Interviewer: What is the target?

Designer: An ester cyclase from Cyanophyceae, possibly a single domain of it.

Interviewer: We start from an antibody Fv, with each chain numbered sequentially.

Target: MDSNLSRDRLAGNKALIRRFYGDVWNQKKLELLPEILSPRFCWHEPYEADDITNLEAAIAFLKVLFTAFPDYTIEIEDLFGEGDRIAVRWLGSGTHLGELKGIPPTGRNISIPGTSIFCIEAGMISEYWTSLDSLLVMAEIGAFDAGR

Starting design: VH: EVQLQESGPSLVKPSQTLSLTCSVTGDSFSRPQWSWIRKFPGNKLEYMGYILSNGSTGYHPSLKSRISITRDTSKNQYYLQLNSVTTEDTATYYCASVIGAVWGAGTTVTVSS VL: DIVLTQSPATLSVTPGDSVSLSCRASQSIRRHLHWYQQKSHESPRLLIKYAKHLESGIPSRFSGSGSGTDFTLSINSVETEDFGMYFCQQIHDHIYTFGGGTKLEIK

Where is the site?

Designer: It spans acidic strand residues, neighbouring helices, and loops bearing the target's Leu97 and Pro105. Structures and outcomes here are all computed predictions, with nothing measured experimentally.

Interviewer: How does VH S53M + VH I99A + VL Y50R fare?

Designer: It comes out far behind in the prediction, with no reliable pose. VL Tyr50 had hydrogen-bonded to target Asp71, Gly94 and Asn109, VH Ser53 to Leu97's backbone, and VH Ile99 had packed against Asp71. Any of these could matter.

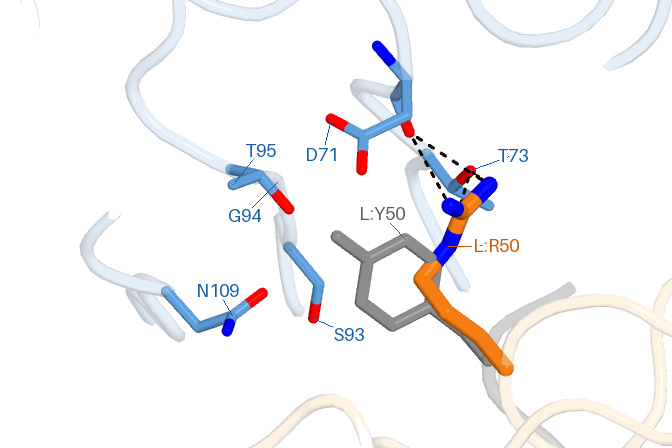
VL Y50R near target Asp71, Gly94 and Asn109, with the old side chain gray, the new one orange and target residues blue. Dashes in these pictures mark polar contacts in a single prediction; only those that persist from model to model count as bonds in the text.

Interviewer: And VH S56A + VH V98L?

Designer: This variant comes out behind. VH Ala56 loses a faint touch on target Pro105, and VH 98 moves from target Leu97 to Pro70. VH Ser53's hydrogen bond disappears too, so the longer leucine may displace the binder.

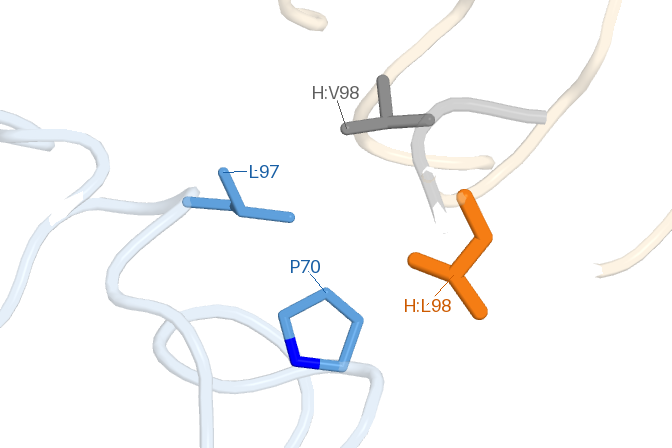
VH V98L near target Pro70 and Leu97, with the old binder overlaid on the new pose.

Interviewer: What about VL H32F + VL I91L?

Designer: The pair comes out ahead in the prediction and becomes the current lead. VL Phe32 trades histidine's hydrogen bonds for packing along target Asn109, Ile110 and Ser111. VL 91, previously barely in contact, packs against Asn109 and hydrogen-bonds to it through its backbone. Together they probably fit this strand more closely.

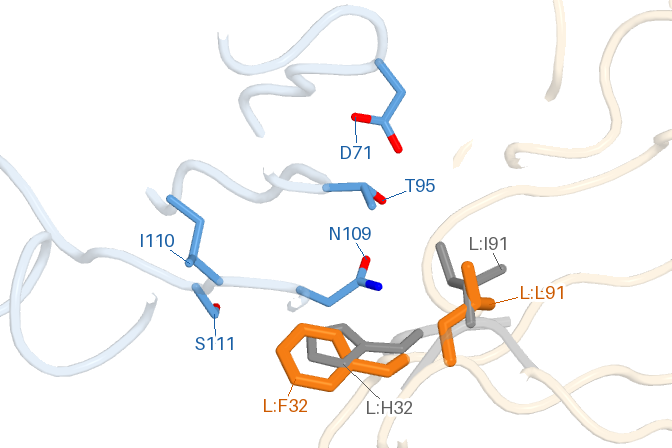
VL H32F + VL I91L beside target Asn109, Ile110 and Ser111.

Interviewer: VH Q33F + VH Y50N + VL R31K?

Designer: Far behind the current lead, without a dependable pose. VH Gln33 had hydrogen-bonded to target Leu97's backbone, which phenylalanine's ring cannot do. VL Arg31 had paired with Glu75 and Glu77, while VH Tyr50 only grazed the target. The edits' effects can't be separated.

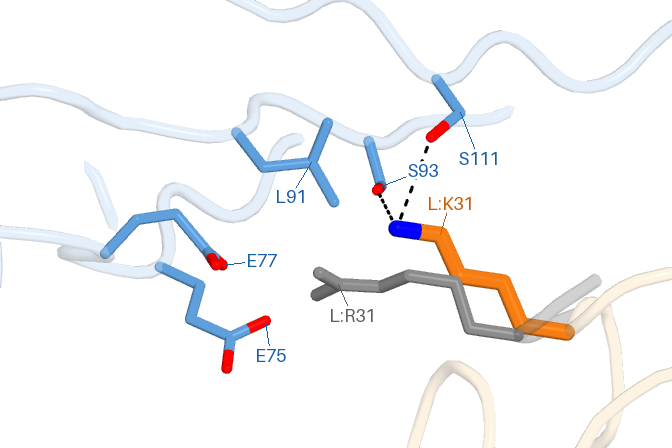
VL R31K near target Glu75, Glu77 and Leu91.

Interviewer: What does VH N54W + VL Y50F do?

Designer: The prediction puts it far behind, and the pose is uncertain. Phenylalanine lacks the hydroxyl that VL Tyr50 offers target Asp71, Thr95 and Asn109. Tryptophan could also crowd target Pro105, where VH Asn54 rested.

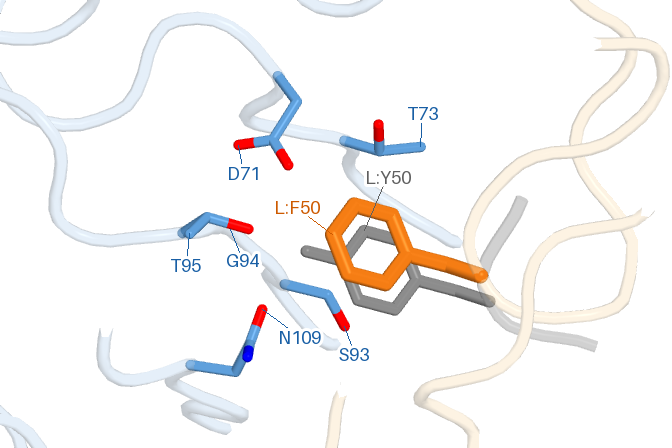
VL Y50F near target Asp71, Thr95 and Asn109.

Interviewer: Take VH R31S + VH L52F + VH I99T.

Designer: That comes out ahead and is carried forward. VH Phe52 keeps leucine's contacts with target Pro105 and Thr106 and adds Leu97 and Gly107, plausibly because a broad ring covers the loops better. VH Ser31 brushes Thr67, where arginine no longer held steady, and VH Thr99 still meets Asp71. Elsewhere, VH Phe29 gains packing against Phe66, though VL loses its salt bridges to Glu75.

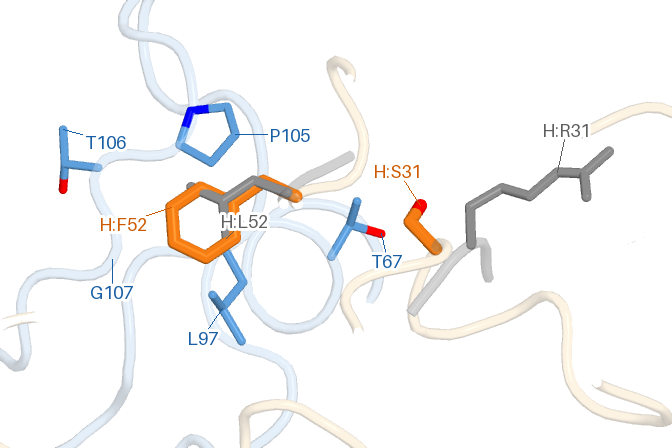
VH L52F + VH R31S with target Thr67, Leu97 and Pro105 to Gly107.

Interviewer: How about VH S53R + VL R31K?

Designer: It comes out far behind. VH Arg53 loses serine's light touch on target Leu97 and Pro105. VL Lys31 gives up the Glu77 salt bridge and only skims Leu91, suggesting that charge is insufficient without arginine's reach and shape.

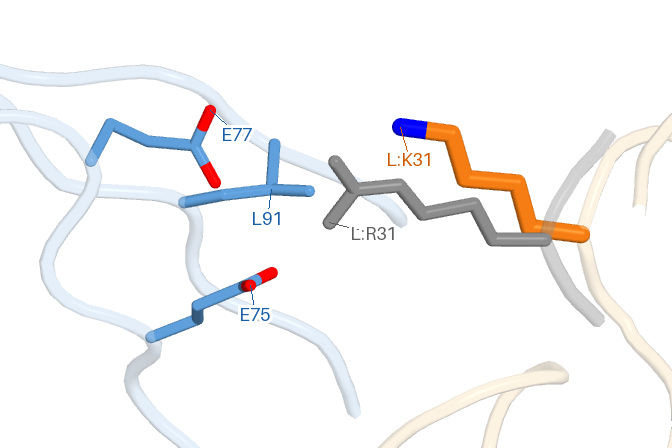
VL R31K beside target Glu75, Glu77 and Leu91.

Interviewer: And VH S31R + VH T99L?

Designer: Far behind in the prediction, with no trustworthy pose. VH Ser31 had grazed target Thr67, and VH Thr99 had packed against Asp71. Earlier leads tolerated arginine at VH 31, so I suspect the leucine. Threonine and isoleucine both branch next to the backbone, which may suit that spot.

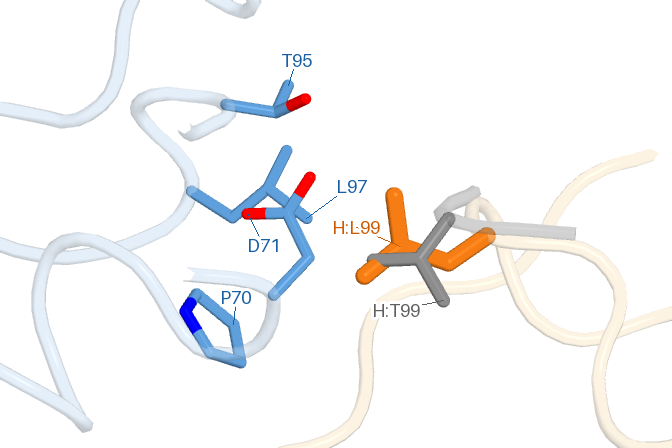
VH T99L near target Pro70, Asp71, Thr95 and Leu97.

Interviewer: Where does VH Q33S + VL H94Q land?

Designer: Ahead, making it the current lead. The smaller VH Ser33 still packs against target Leu97. VL Gln94 keeps histidine's contact with Gly107 and adds Arg108, perhaps helped by its flexibility, though either edit could explain the gain.

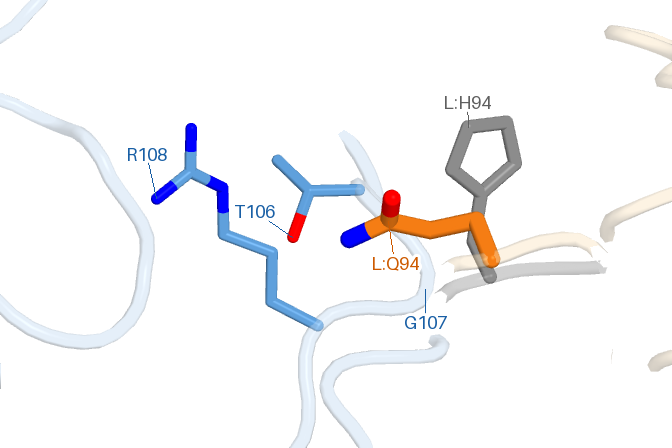
VL H94Q beside target Thr106, Gly107 and Arg108.

Interviewer: VH F29Y + VL R30F?

Designer: This one comes out far behind. VH Tyr29 keeps packing against target Lys28 and Phe66 and adds hydrogen bonds to Lys28 and Thr67. But VL Phe30 loses arginine's salt bridge to Glu140 and finds no stable replacement, which may outweigh those additions.

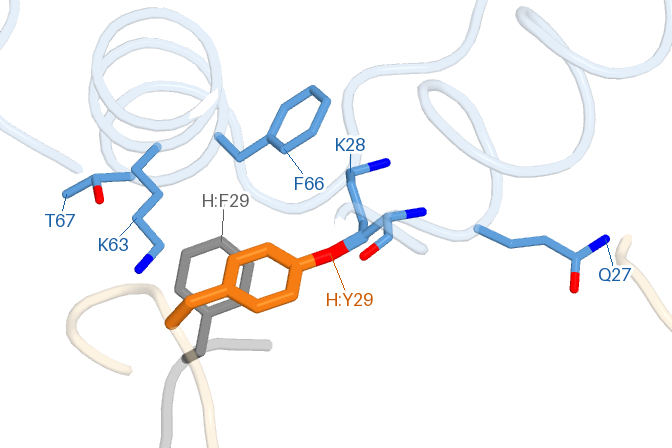
VH F29Y near target Lys28, Phe66 and Thr67.

Interviewer: What about VH F29Y + VH P32V?

Designer: The prediction has it about level, so the current lead stays. VH Tyr29 adds target Pro70 to its packing, and VH Val32 brushes Leu97, where proline had no steady contact. Tyrosine seems tolerated, pointing to VL R30F as the previous variant's problem.

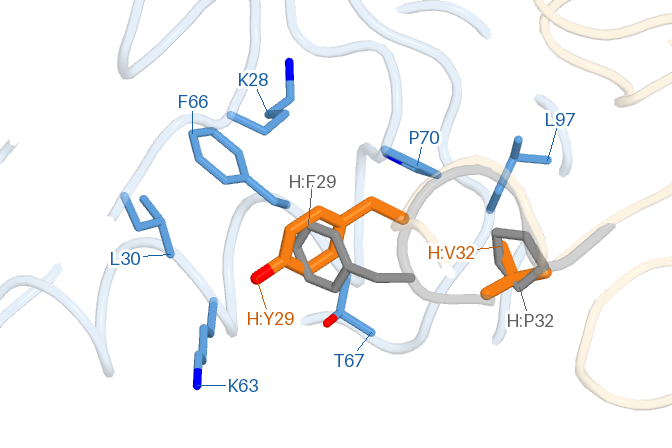
VH F29Y + VH P32V near target Lys28, Phe66, Pro70 and Leu97.

Interviewer: And VH S33F + VH F52Y + VL F32P?

Designer: It comes out far behind, with no convincing pose. Both VH positions had packed against target Leu97, so added bulk may crowd it. Proline also removes the VL ring lying along target Asn109 to Ser111.

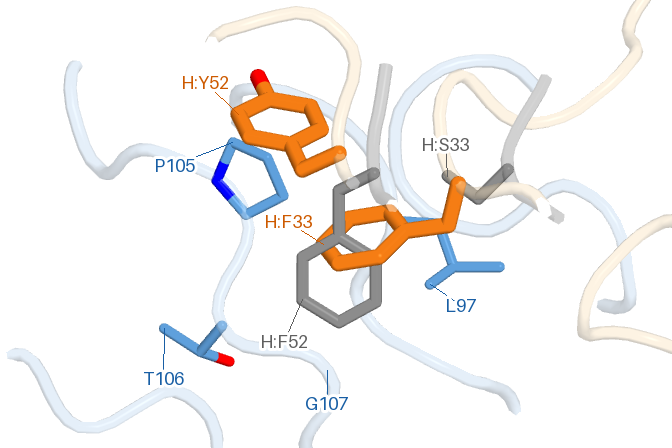
VH F52Y + VH S33F near target Leu97 and Pro105 to Gly107.

Interviewer: How does VH S33P + VH F52N compare?

Designer: Far behind, and the pose is unresolved. Small, polar asparagine probably cannot replace VH Phe52 across target Leu97 and Pro105. Proline may also distort the backbone where VH Ser33 met Leu97.

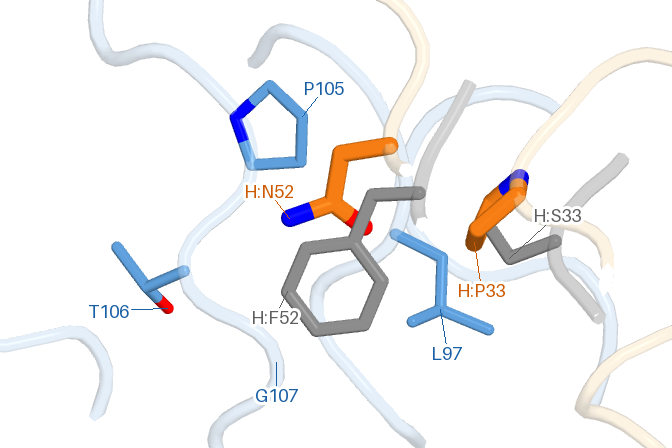
VH F52N + VH S33P near target Leu97 and Pro105 to Gly107.

Interviewer: VH P32L + VH V98Q?

Designer: These come out behind in the prediction. VH 32 has no steady contact before or after, and VH Gln98 still packs against target Leu97. Yet VH Ser53's hydrogen bond and VL Lys52's salt bridge to Glu77 vanish. As with leucine, a longer side chain at VH 98 may shift the fit.

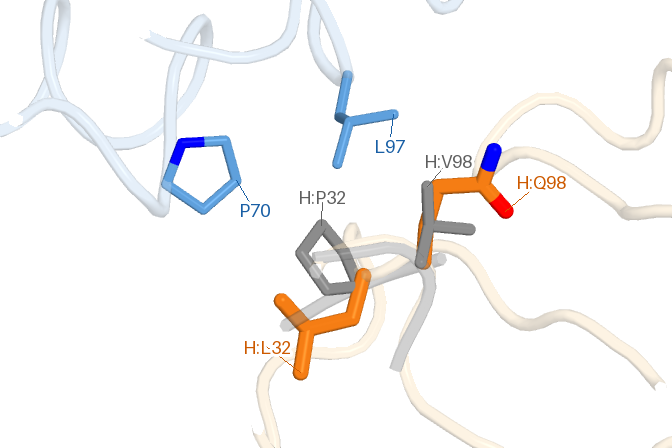
VH V98Q + VH P32L near target Pro70 and Leu97.

Interviewer: And VL Q94W + VL Y96L?

Designer: The variant comes out far behind. VL Trp94 loses glutamine's packing against target Gly107 and Arg108, and VL Leu96 lacks the hydroxyl for tyrosine's hydrogen bond to Gly107's backbone. Neither keeps a stable contact, which likely loosens this edge.

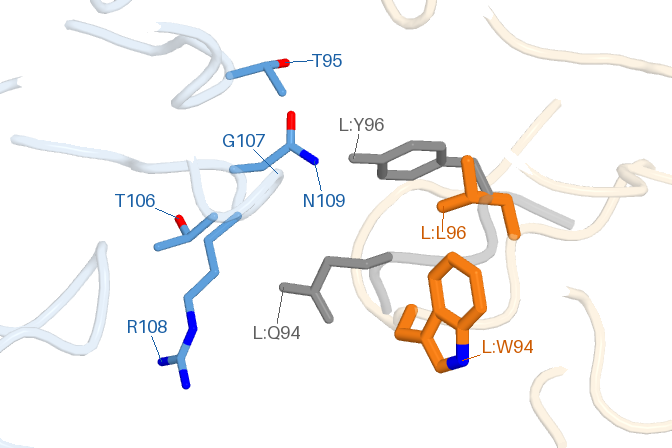
VL Q94W + VL Y96L near target Thr106 to Asn109.

Interviewer: Which design is best overall?

Designer: The one carrying VH R31S + VH Q33S + VH L52F + VH I99T + VL H32F + VL I91L + VL H94Q. It comes out far ahead of the start, with a confidently predicted interface.

Final design: VH: EVQLQESGPSLVKPSQTLSLTCSVTGDSFSSPSWSWIRKFPGNKLEYMGYIFSNGSTGYHPSLKSRISITRDTSKNQYYLQLNSVTTEDTATYYCASVTGAVWGAGTTVTVSS VL: DIVLTQSPATLSVTPGDSVSLSCRASQSIRRFLHWYQQKSHESPRLLIKYAKHLESGIPSRFSGSGSGTDFTLSINSVETEDFGMYFCQQLHDQIYTFGGGTKLEIK

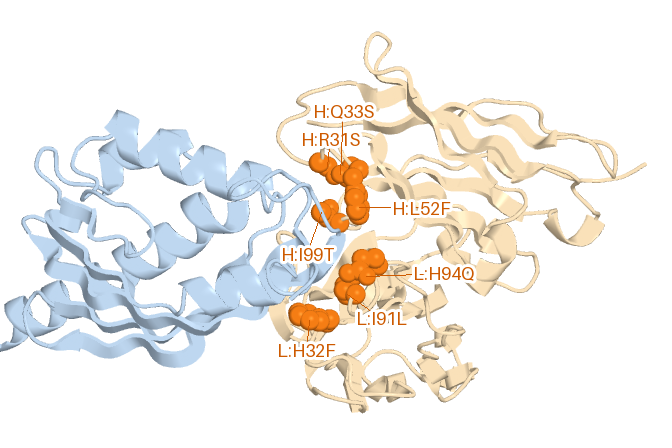
The final complex, with the target pale blue, the binder pale orange and side chains that differ from the start as orange spheres.

Interviewer: So what does this target want?

Designer: The predictions favor aromatic packing: VH Phe52 over the target's Leu97 and Pro105 loops, VL Phe32 along Asn109 to Ser111 with VL Leu91 nearby, and a ring at VH 29 against Phe66. They favor tyrosines at VL 50 and 96 for hydrogen bonds, glutamine at VL 94 beside target Arg108, and arginines at VL 30 and 31 facing Glu140 and Glu77. Near target Leu97 and Asp71, compact residues do best: serine at VH 33 and 53, valine at VH 98 and threonine at VH 99.

Since edits always came in groups, the individual lessons are inferences. Still, the predictions argue against enlarging those compact residues, removing those tyrosine hydroxyls or replacing those arginines, even with lysine at VL 31.